Scientist: How does a binder cover a greasy helical surface while accommodating the charged groups around its rim? My target is an NlpC/P60 domain-containing protein from Comamonadaceae.

Its sequence: MFGHLGSDDSPHFPSQTLVMSDVVLTAMGYLGRPYAYGSSTMQGGFDCSGFVLSLYQRTLGYTLPRTAAEQARATEAIDRSELKPGDLVFFNTLRRKFSHVGVYIGDGRFIHSPRAGASIRVENMNVRYWRSRFNGARRVITPELAQTVAAASV

The starting 77-residue minibinder: QESAQEIILLFLYDYRMKHGMSNRELRRLFRRFLRMPEADGLTNEELRAAMQAEMAAGTPPTPQEREEDAADDAAEQ

Modelled complex:
């Protein structure tokens, strides 16, 4: 999946740092553009959870569920203070818990698709609107990452 | 405490928003900067300074970085 410079040619699973970096770098590549899931039209756009699903599928080959609420149930809860780039942040934007999801990129900032057809953008979790709606931080754990994270846990 | 990864990602995000940057450049520079702390033992403050200096210098891609760029382009298909 990832290249390795000037060393052993043996295949190996990427480190947690590289895995999460690829997710964030791919997400940053969509900034300022309308996002459409798969080959759908710009009219169809991409909702918040569809963006996250597409992102993790494209980068890790890992298929998250379709809805934000399902994504919350399929990921591991973490303390907000433990957020690292690539982790998921959830908000109540539709008077329902876990109705909105974005990807944390550091320093209180997250990237998301605010609604289908809207431009993918970065916003700050500490702004009143998002702070008051925050539902929790979650981490995507793939089978490969689960072994690596357990062995290197801090 | 910020990891080197977080520092580099936020630096590149901020730079891209202010000056523009292609997706190819973004990935190339991320790999370049991630290698700096591991190879040279930089503190986070030294890493920030090194990234600023590297951007000011405008160092062109190395042959290996060009190969990595090409691999990234192929994976986008």
């Amino acid at each position: 999946m990832f290249g390795h410079l000037g060393s052993d040619d043996s295949p190996h699973f990427p480190s947690q740092t590289l895995v999460m970096s690829d997710v964030v770098l791919t997400a940053m590549g969509y900034l300022g553009r309308p996002y459409a899931y798969g080959s759908s039209t710009m009219q169809g756009g991409f909702d918040c959870s569809g963006f996250v699903l597409s992102l993790y599928q494209r980068t890790l080959g890992y298929t998250l569920p379709r809805t934000a609420a399902e994504q919350a149930r399929a990921t591991e809860a973490i303390d907000r203070s433990e957020l690292k780039p690539g982790d998921l942040v959830f908000f109540n934007t539709l008077r329902r818990k876990f109705s909105h999801v974005g990807v944390y990129i550091g320093d209180g900032r997250f990237i998301h698709s605010p609604r289908a057809g809207a431009s993918i953008r970065v916003e700050n979790m500490n702004v009143r609107y998002w702070r008051s709606r925050f539902n929790g931080a979650r981490r995507v754990i793939t089978p490969e990452l689960a072994q690596t994270v357990a062995a290197a846990s801090v | 405490q910020e990891s080197a990864q977080e520092i580099i990602l936020l630096f590149l995000y901020d730079y891209r928003m202010k000056h523009g940057m292609s997706n190819r450049e973004l990935r190339r520079l991320f790999r370049r900067f991630l290698r700096m702390p591991e190879a040279d033992g930089l503190t986070n403050e030294e890493l920030r300074a090194a990234m600023q200096a590297e951007m000011a210098a405008g160092t062109p891609p190395t042959p290996q970085e060009r190969e990595e760029d090409a691999a990234d382009d192929a994976a986008e298909q």

Colleague: Every structure and binding effect here is computed, not measured. Mutated residues are always the binder's, and the partners they touch are the target's.

Scientist: R16 grazes target M28 and G29, while R27 salt-bridges D22, hydrogen-bonds to T26 and rests on L25. Should I prioritize R16M/R27Y?

Colleague: No, predicted binding falls sharply. The mutant has no reliable modelled pose. Losing the polar contacts of R27 is a plausible cause, but this pair cannot separate the two mutations.

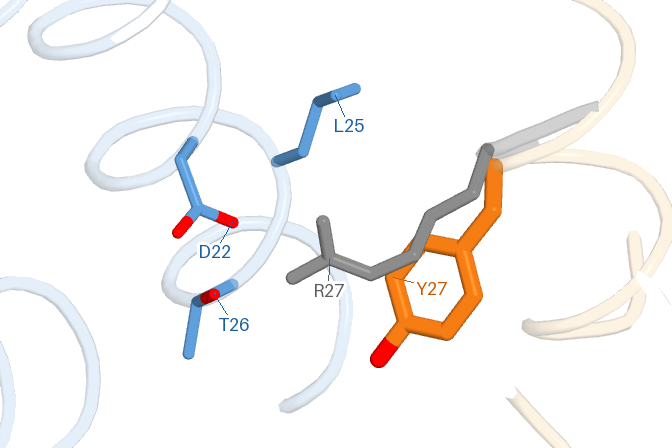
R27Y laid onto the earlier pose near D22, L25 and T26, with the old side chain gray, the new one orange and target residues blue. Dashes in these pictures mark polar contacts in a single prediction; some don't hold up in repeat predictions, and the text doesn't count them.

Scientist: R27L replaces that same partner of D22, L25 and T26. Is it a downgrade from the start?

Colleague: Yes, a large predicted downgrade. Leucine only brushes L25, and it can supply neither the salt bridge nor the hydrogen bond, which probably explains the loss.

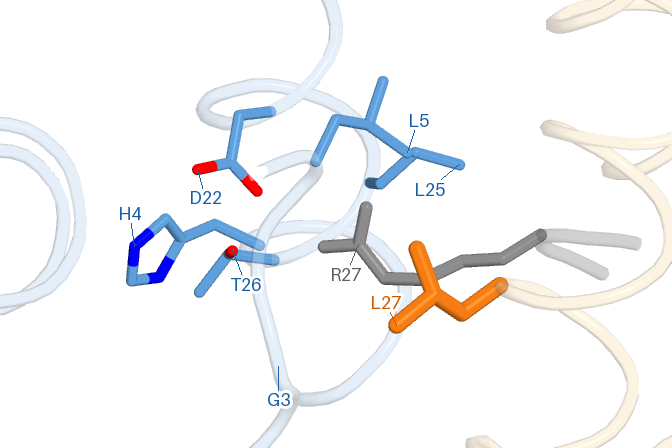
R27L beside target D22, L25 and T26.

Scientist: R16 skims M28 and G29, and L34 lies against T17. How would R16K/L34V change the interaction?

Colleague: It should strengthen it, making this the best design so far. K16 meets L31 and V34 meets F13 and L18, though binder R27 leaves L25. The new nonpolar contacts may help, but neither mutation can take sole credit.

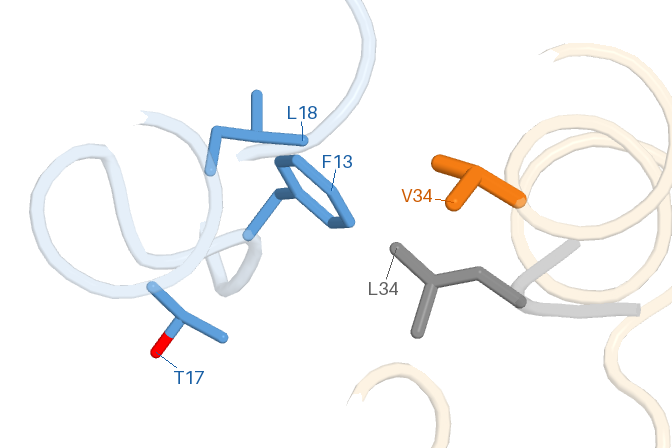
L34V among target F13, T17 and L18.

Scientist: In that design, Q5 touches F13 and T17. What does Q5D do to affinity?

Colleague: Predicted affinity falls. Aspartate keeps T17 and hydrogen-bonds to S21, but loses F13. A shorter, charged side chain probably suits this partly nonpolar spot less well.

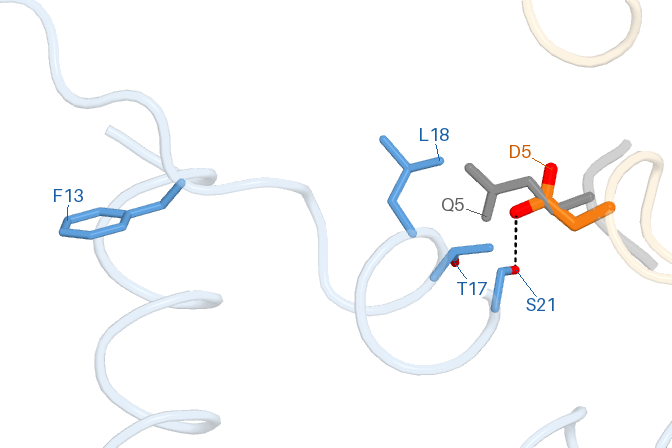
Q5D near target F13, T17 and S21.

Scientist: E2 sits in a loop near the similarly charged target D107. Is the E2L mutant stronger than the best design so far?

Colleague: Yes, it is predicted to be stronger, and E2L carries forward. The pose shifts and leucine rests against D107. Removing repulsion between two carboxylates is the likely benefit.

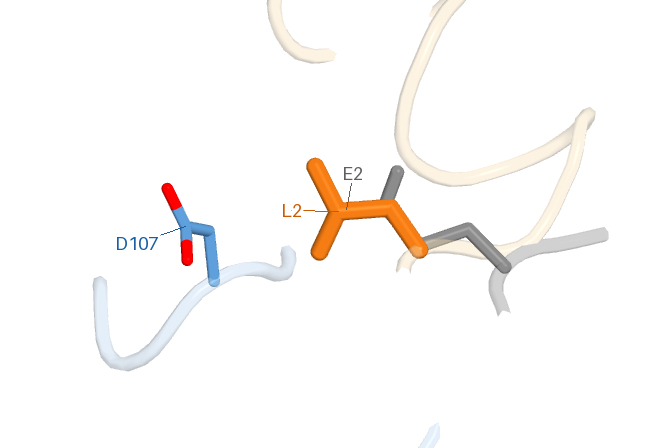
E2L beside target D107.

Scientist: Y13, in the first helix, contacts M28, L31 and V122. Might Y13E bind more poorly?

Colleague: Yes, poorer binding is expected. Glutamate keeps M28 and V122 and salt-bridges R109, but loses L31. The pose moves, and binder E6 and L10 lose their contacts with D107. The new charge pair apparently cannot repay those losses and the missing aromatic ring.

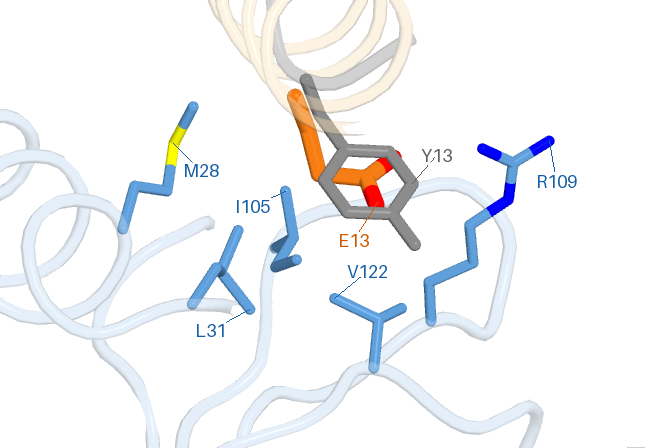
Y13E with target M28, L31, R109 and V122.

Scientist: F30, in the second helix, covers L18, S21 and L25. Should F30R be a priority?

Colleague: No, modelled binding drops steeply. Arginine keeps L25, hydrogen-bonds to S21 and pairs with D22. However, the pose shifts, binder R27 loses its own bridge to D22, and binder Q5 loses contacts with T17 and P85. The mutant seems to trade aromatic packing for competition over one carboxylate.

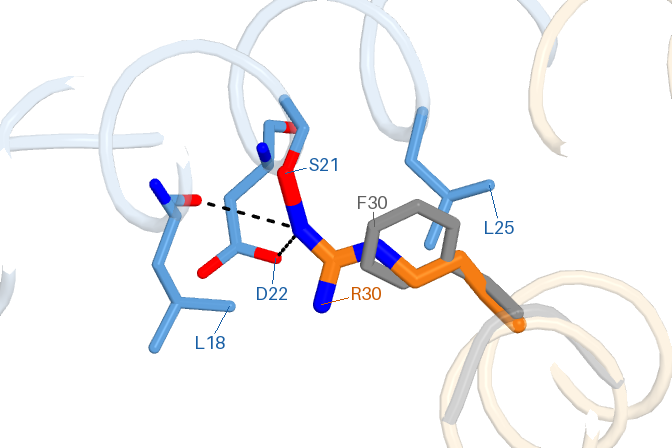
F30R with target L18, S21, D22 and L25.

Scientist: P37, later in that helix, has no consistent partner. Would P37D be a downgrade?

Colleague: No, it is a predicted upgrade and joins the best design so far. Aspartate hydrogen-bonds to H12 and lies against H12 and F13. Binder A4, R31 and E38 also gain contacts with H12, L5 and S10, respectively. Both the hydrogen bond and removing a helical proline may help engage this target loop.

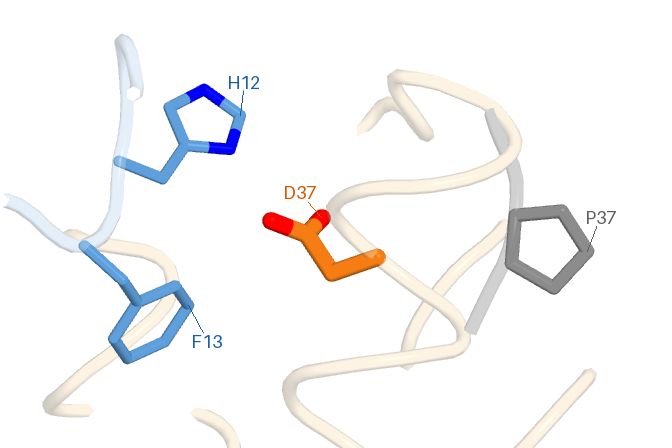
P37D near target H12 and F13, with the old binder laid onto the new pose.

Scientist: E38 now hydrogen-bonds to S10 and touches F13. How would E38R affect the interaction?

Colleague: It is predicted to change little, so E38 stays. Arginine hydrogen-bonds to the backbones of L5 and F13 and touches S10, while binder F30 gains F13. One set of contacts seems to substitute for another.

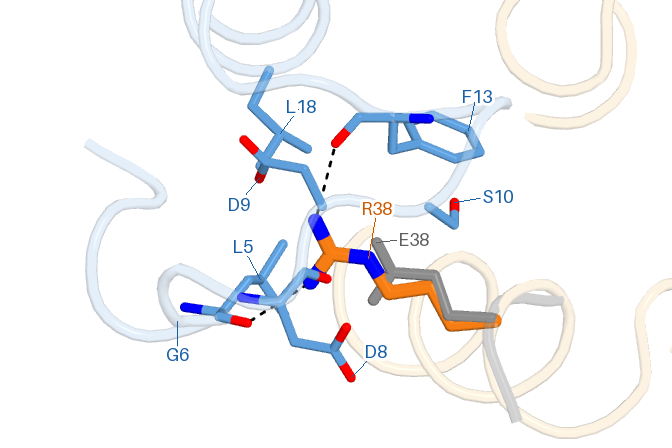
E38R near target L5, S10 and F13.

Scientist: V34 now nestles against L5 and F13. Describe the affinity change from V34M.

Colleague: Predicted affinity declines. Methionine merely grazes T17, and binder A4 and Q5 lose their contacts with the target's H12 and F13 region. A compact side chain may fit beside that loop more easily.

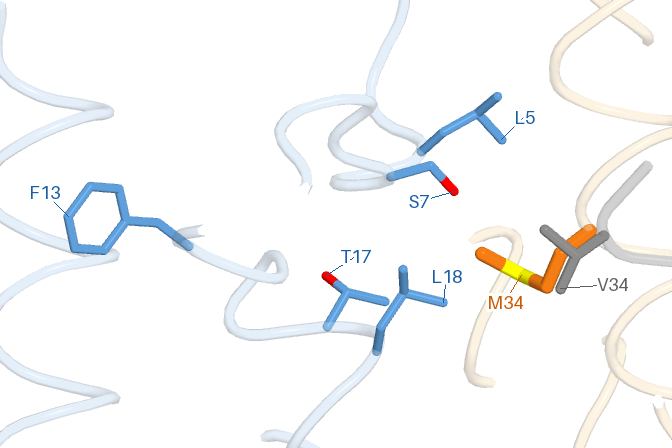
V34M with target L5, F13 and T17.

Scientist: N23 hardly reaches G29, while F30 contacts target F2, L18, S21 and L25. Is N23Y/F30I a stronger binder?

Colleague: No, it is modelled as far weaker. Both new residues touch L25, but position 30 loses its other partners, the pose shifts, and binder A4 and Q5 leave the loop. Losing the phenyl ring may be responsible, though N23Y could contribute.

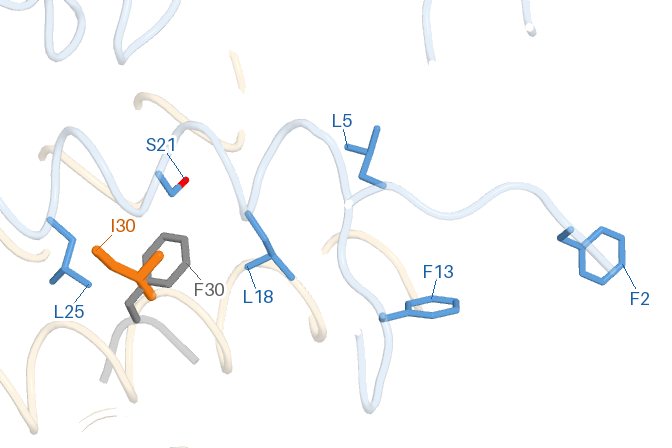
F30I among target F2, L18, S21 and L25.

Scientist: R27 still pairs with D22 and hydrogen-bonds to T26. Might R27Y alone bind more poorly?

Colleague: Yes, much poorer binding is expected. No dependable pose emerges, so tyrosine is disruptive here even without R16M. As with leucine, the likely problem is losing the positive charge facing D22.

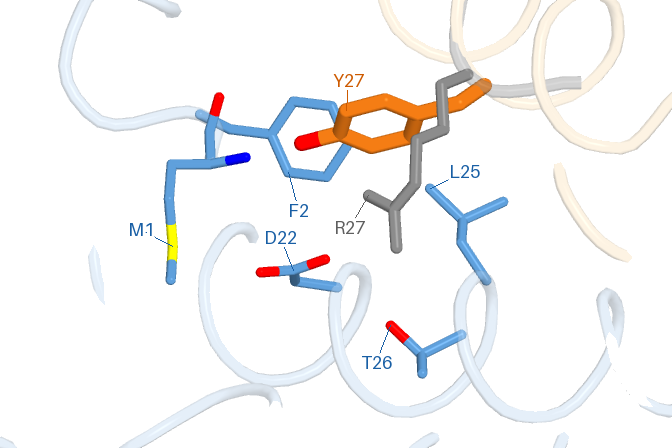
R27Y laid onto the earlier pose beside target D22, L25 and T26.

Scientist: Its neighbor L26 rests on L25 and M28. Should I prioritize L26F?

Colleague: No, predicted binding falls a long way. Phenylalanine keeps both partners, and binder L9 and R27 gain I105 and L25, respectively, but binder A4 and Q5 lose their loop contacts. The extra bulk may disturb the fit elsewhere; the local contacts alone don't explain it.

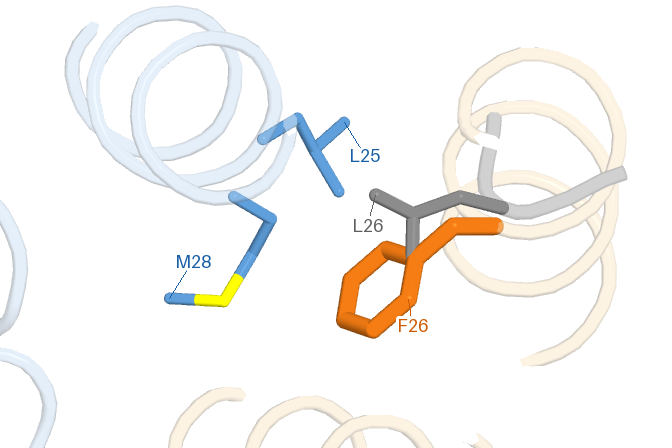
L26F against target L25 and M28.

Scientist: L2 touches D107, and L9, in the first helix, sits among S21, V24, L25 and P85. Does L2F/L9Y count as a downgrade?

Colleague: Yes, a large one in the predictions. Both rings keep the old partners, yet binder A4 loses H12 and F13, and Q5 loses its hydrogen bond to the T17 backbone. Crowding is plausible, but neither mutation can be singled out.

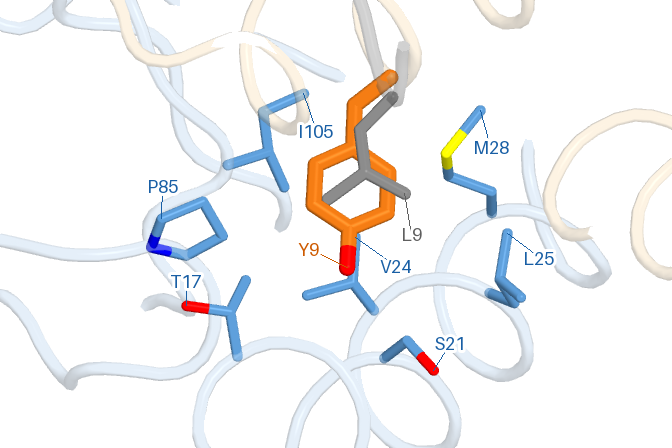
L9Y among target S21, V24, L25 and P85.

Scientist: With L9 in that same pocket of S21, V24, L25 and P85, how would L9K change the interaction?

Colleague: It is expected to weaken it greatly. There is no trustworthy pose to inspect, but burying a charge among mostly nonpolar residues is probably costly.

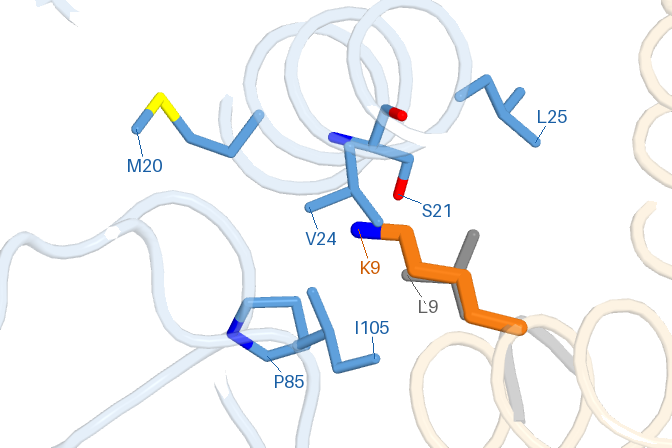
L9K laid onto the earlier pose near target S21, V24, L25 and P85.

Scientist: L42, in a binder loop, just brushes H12. What happens to affinity with L42N?

Colleague: Predicted affinity holds about steady, and L42 stays. Asparagine finds no lasting partner, while binder D37 and E38 lose packing against H12 and F13, respectively. This position appears peripheral.

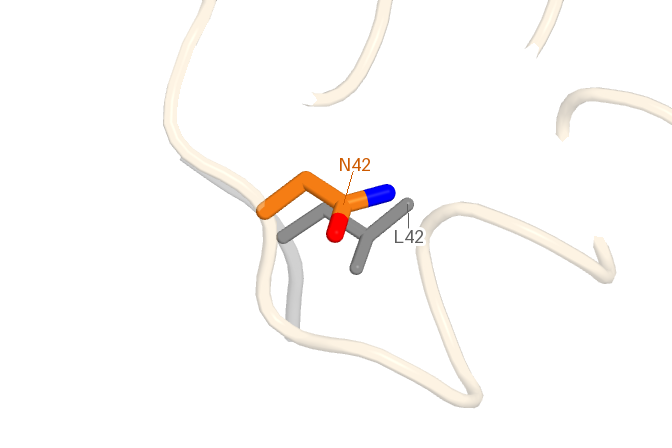
L42N, with no target residue close enough to be drawn.

Scientist: Which design comes out best overall?

Colleague: The one carrying E2L/R16K/L34V/P37D, predicted to bind far better than the start, with a confidently modelled interface.

Its sequence: QLSAQEIILLFLYDYKMKHGMSNRELRRLFRRFVRMDEADGLTNEELRAAMQAEMAAGTPPTPQEREEDAADDAAEQ

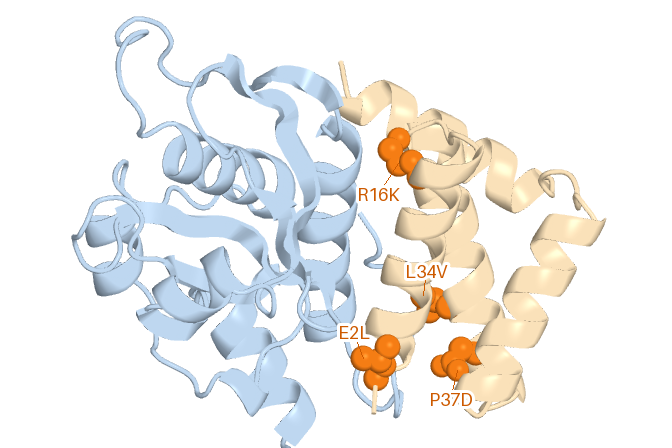
The whole final complex, with the target pale blue, the binder pale orange and side chains that differ from the start as orange spheres.

Scientist: So what does this target want from a binder?

Colleague: The predictions favor a closely fitted hydrophobic core: leucines at binder positions 9 and 26, tyrosine at 13 and phenylalanine at 30, covering the surface around target L25 and M28. At the rim, they favor arginine at 27 facing D22 and T26, glutamine over aspartate at 5, and uncharged leucine at 2 beside D107. Compact valine at 34 and hydrogen-bonding aspartate at 37 suit the target loop around H12 and F13. Binder positions 38 and 42 look more tolerant.

They argue against putting charges into the core, enlarging its leucines to aromatics, or giving up the bridge from binder R27 to D22. An added salt bridge is not expected to help when it costs the packing and contacts around it.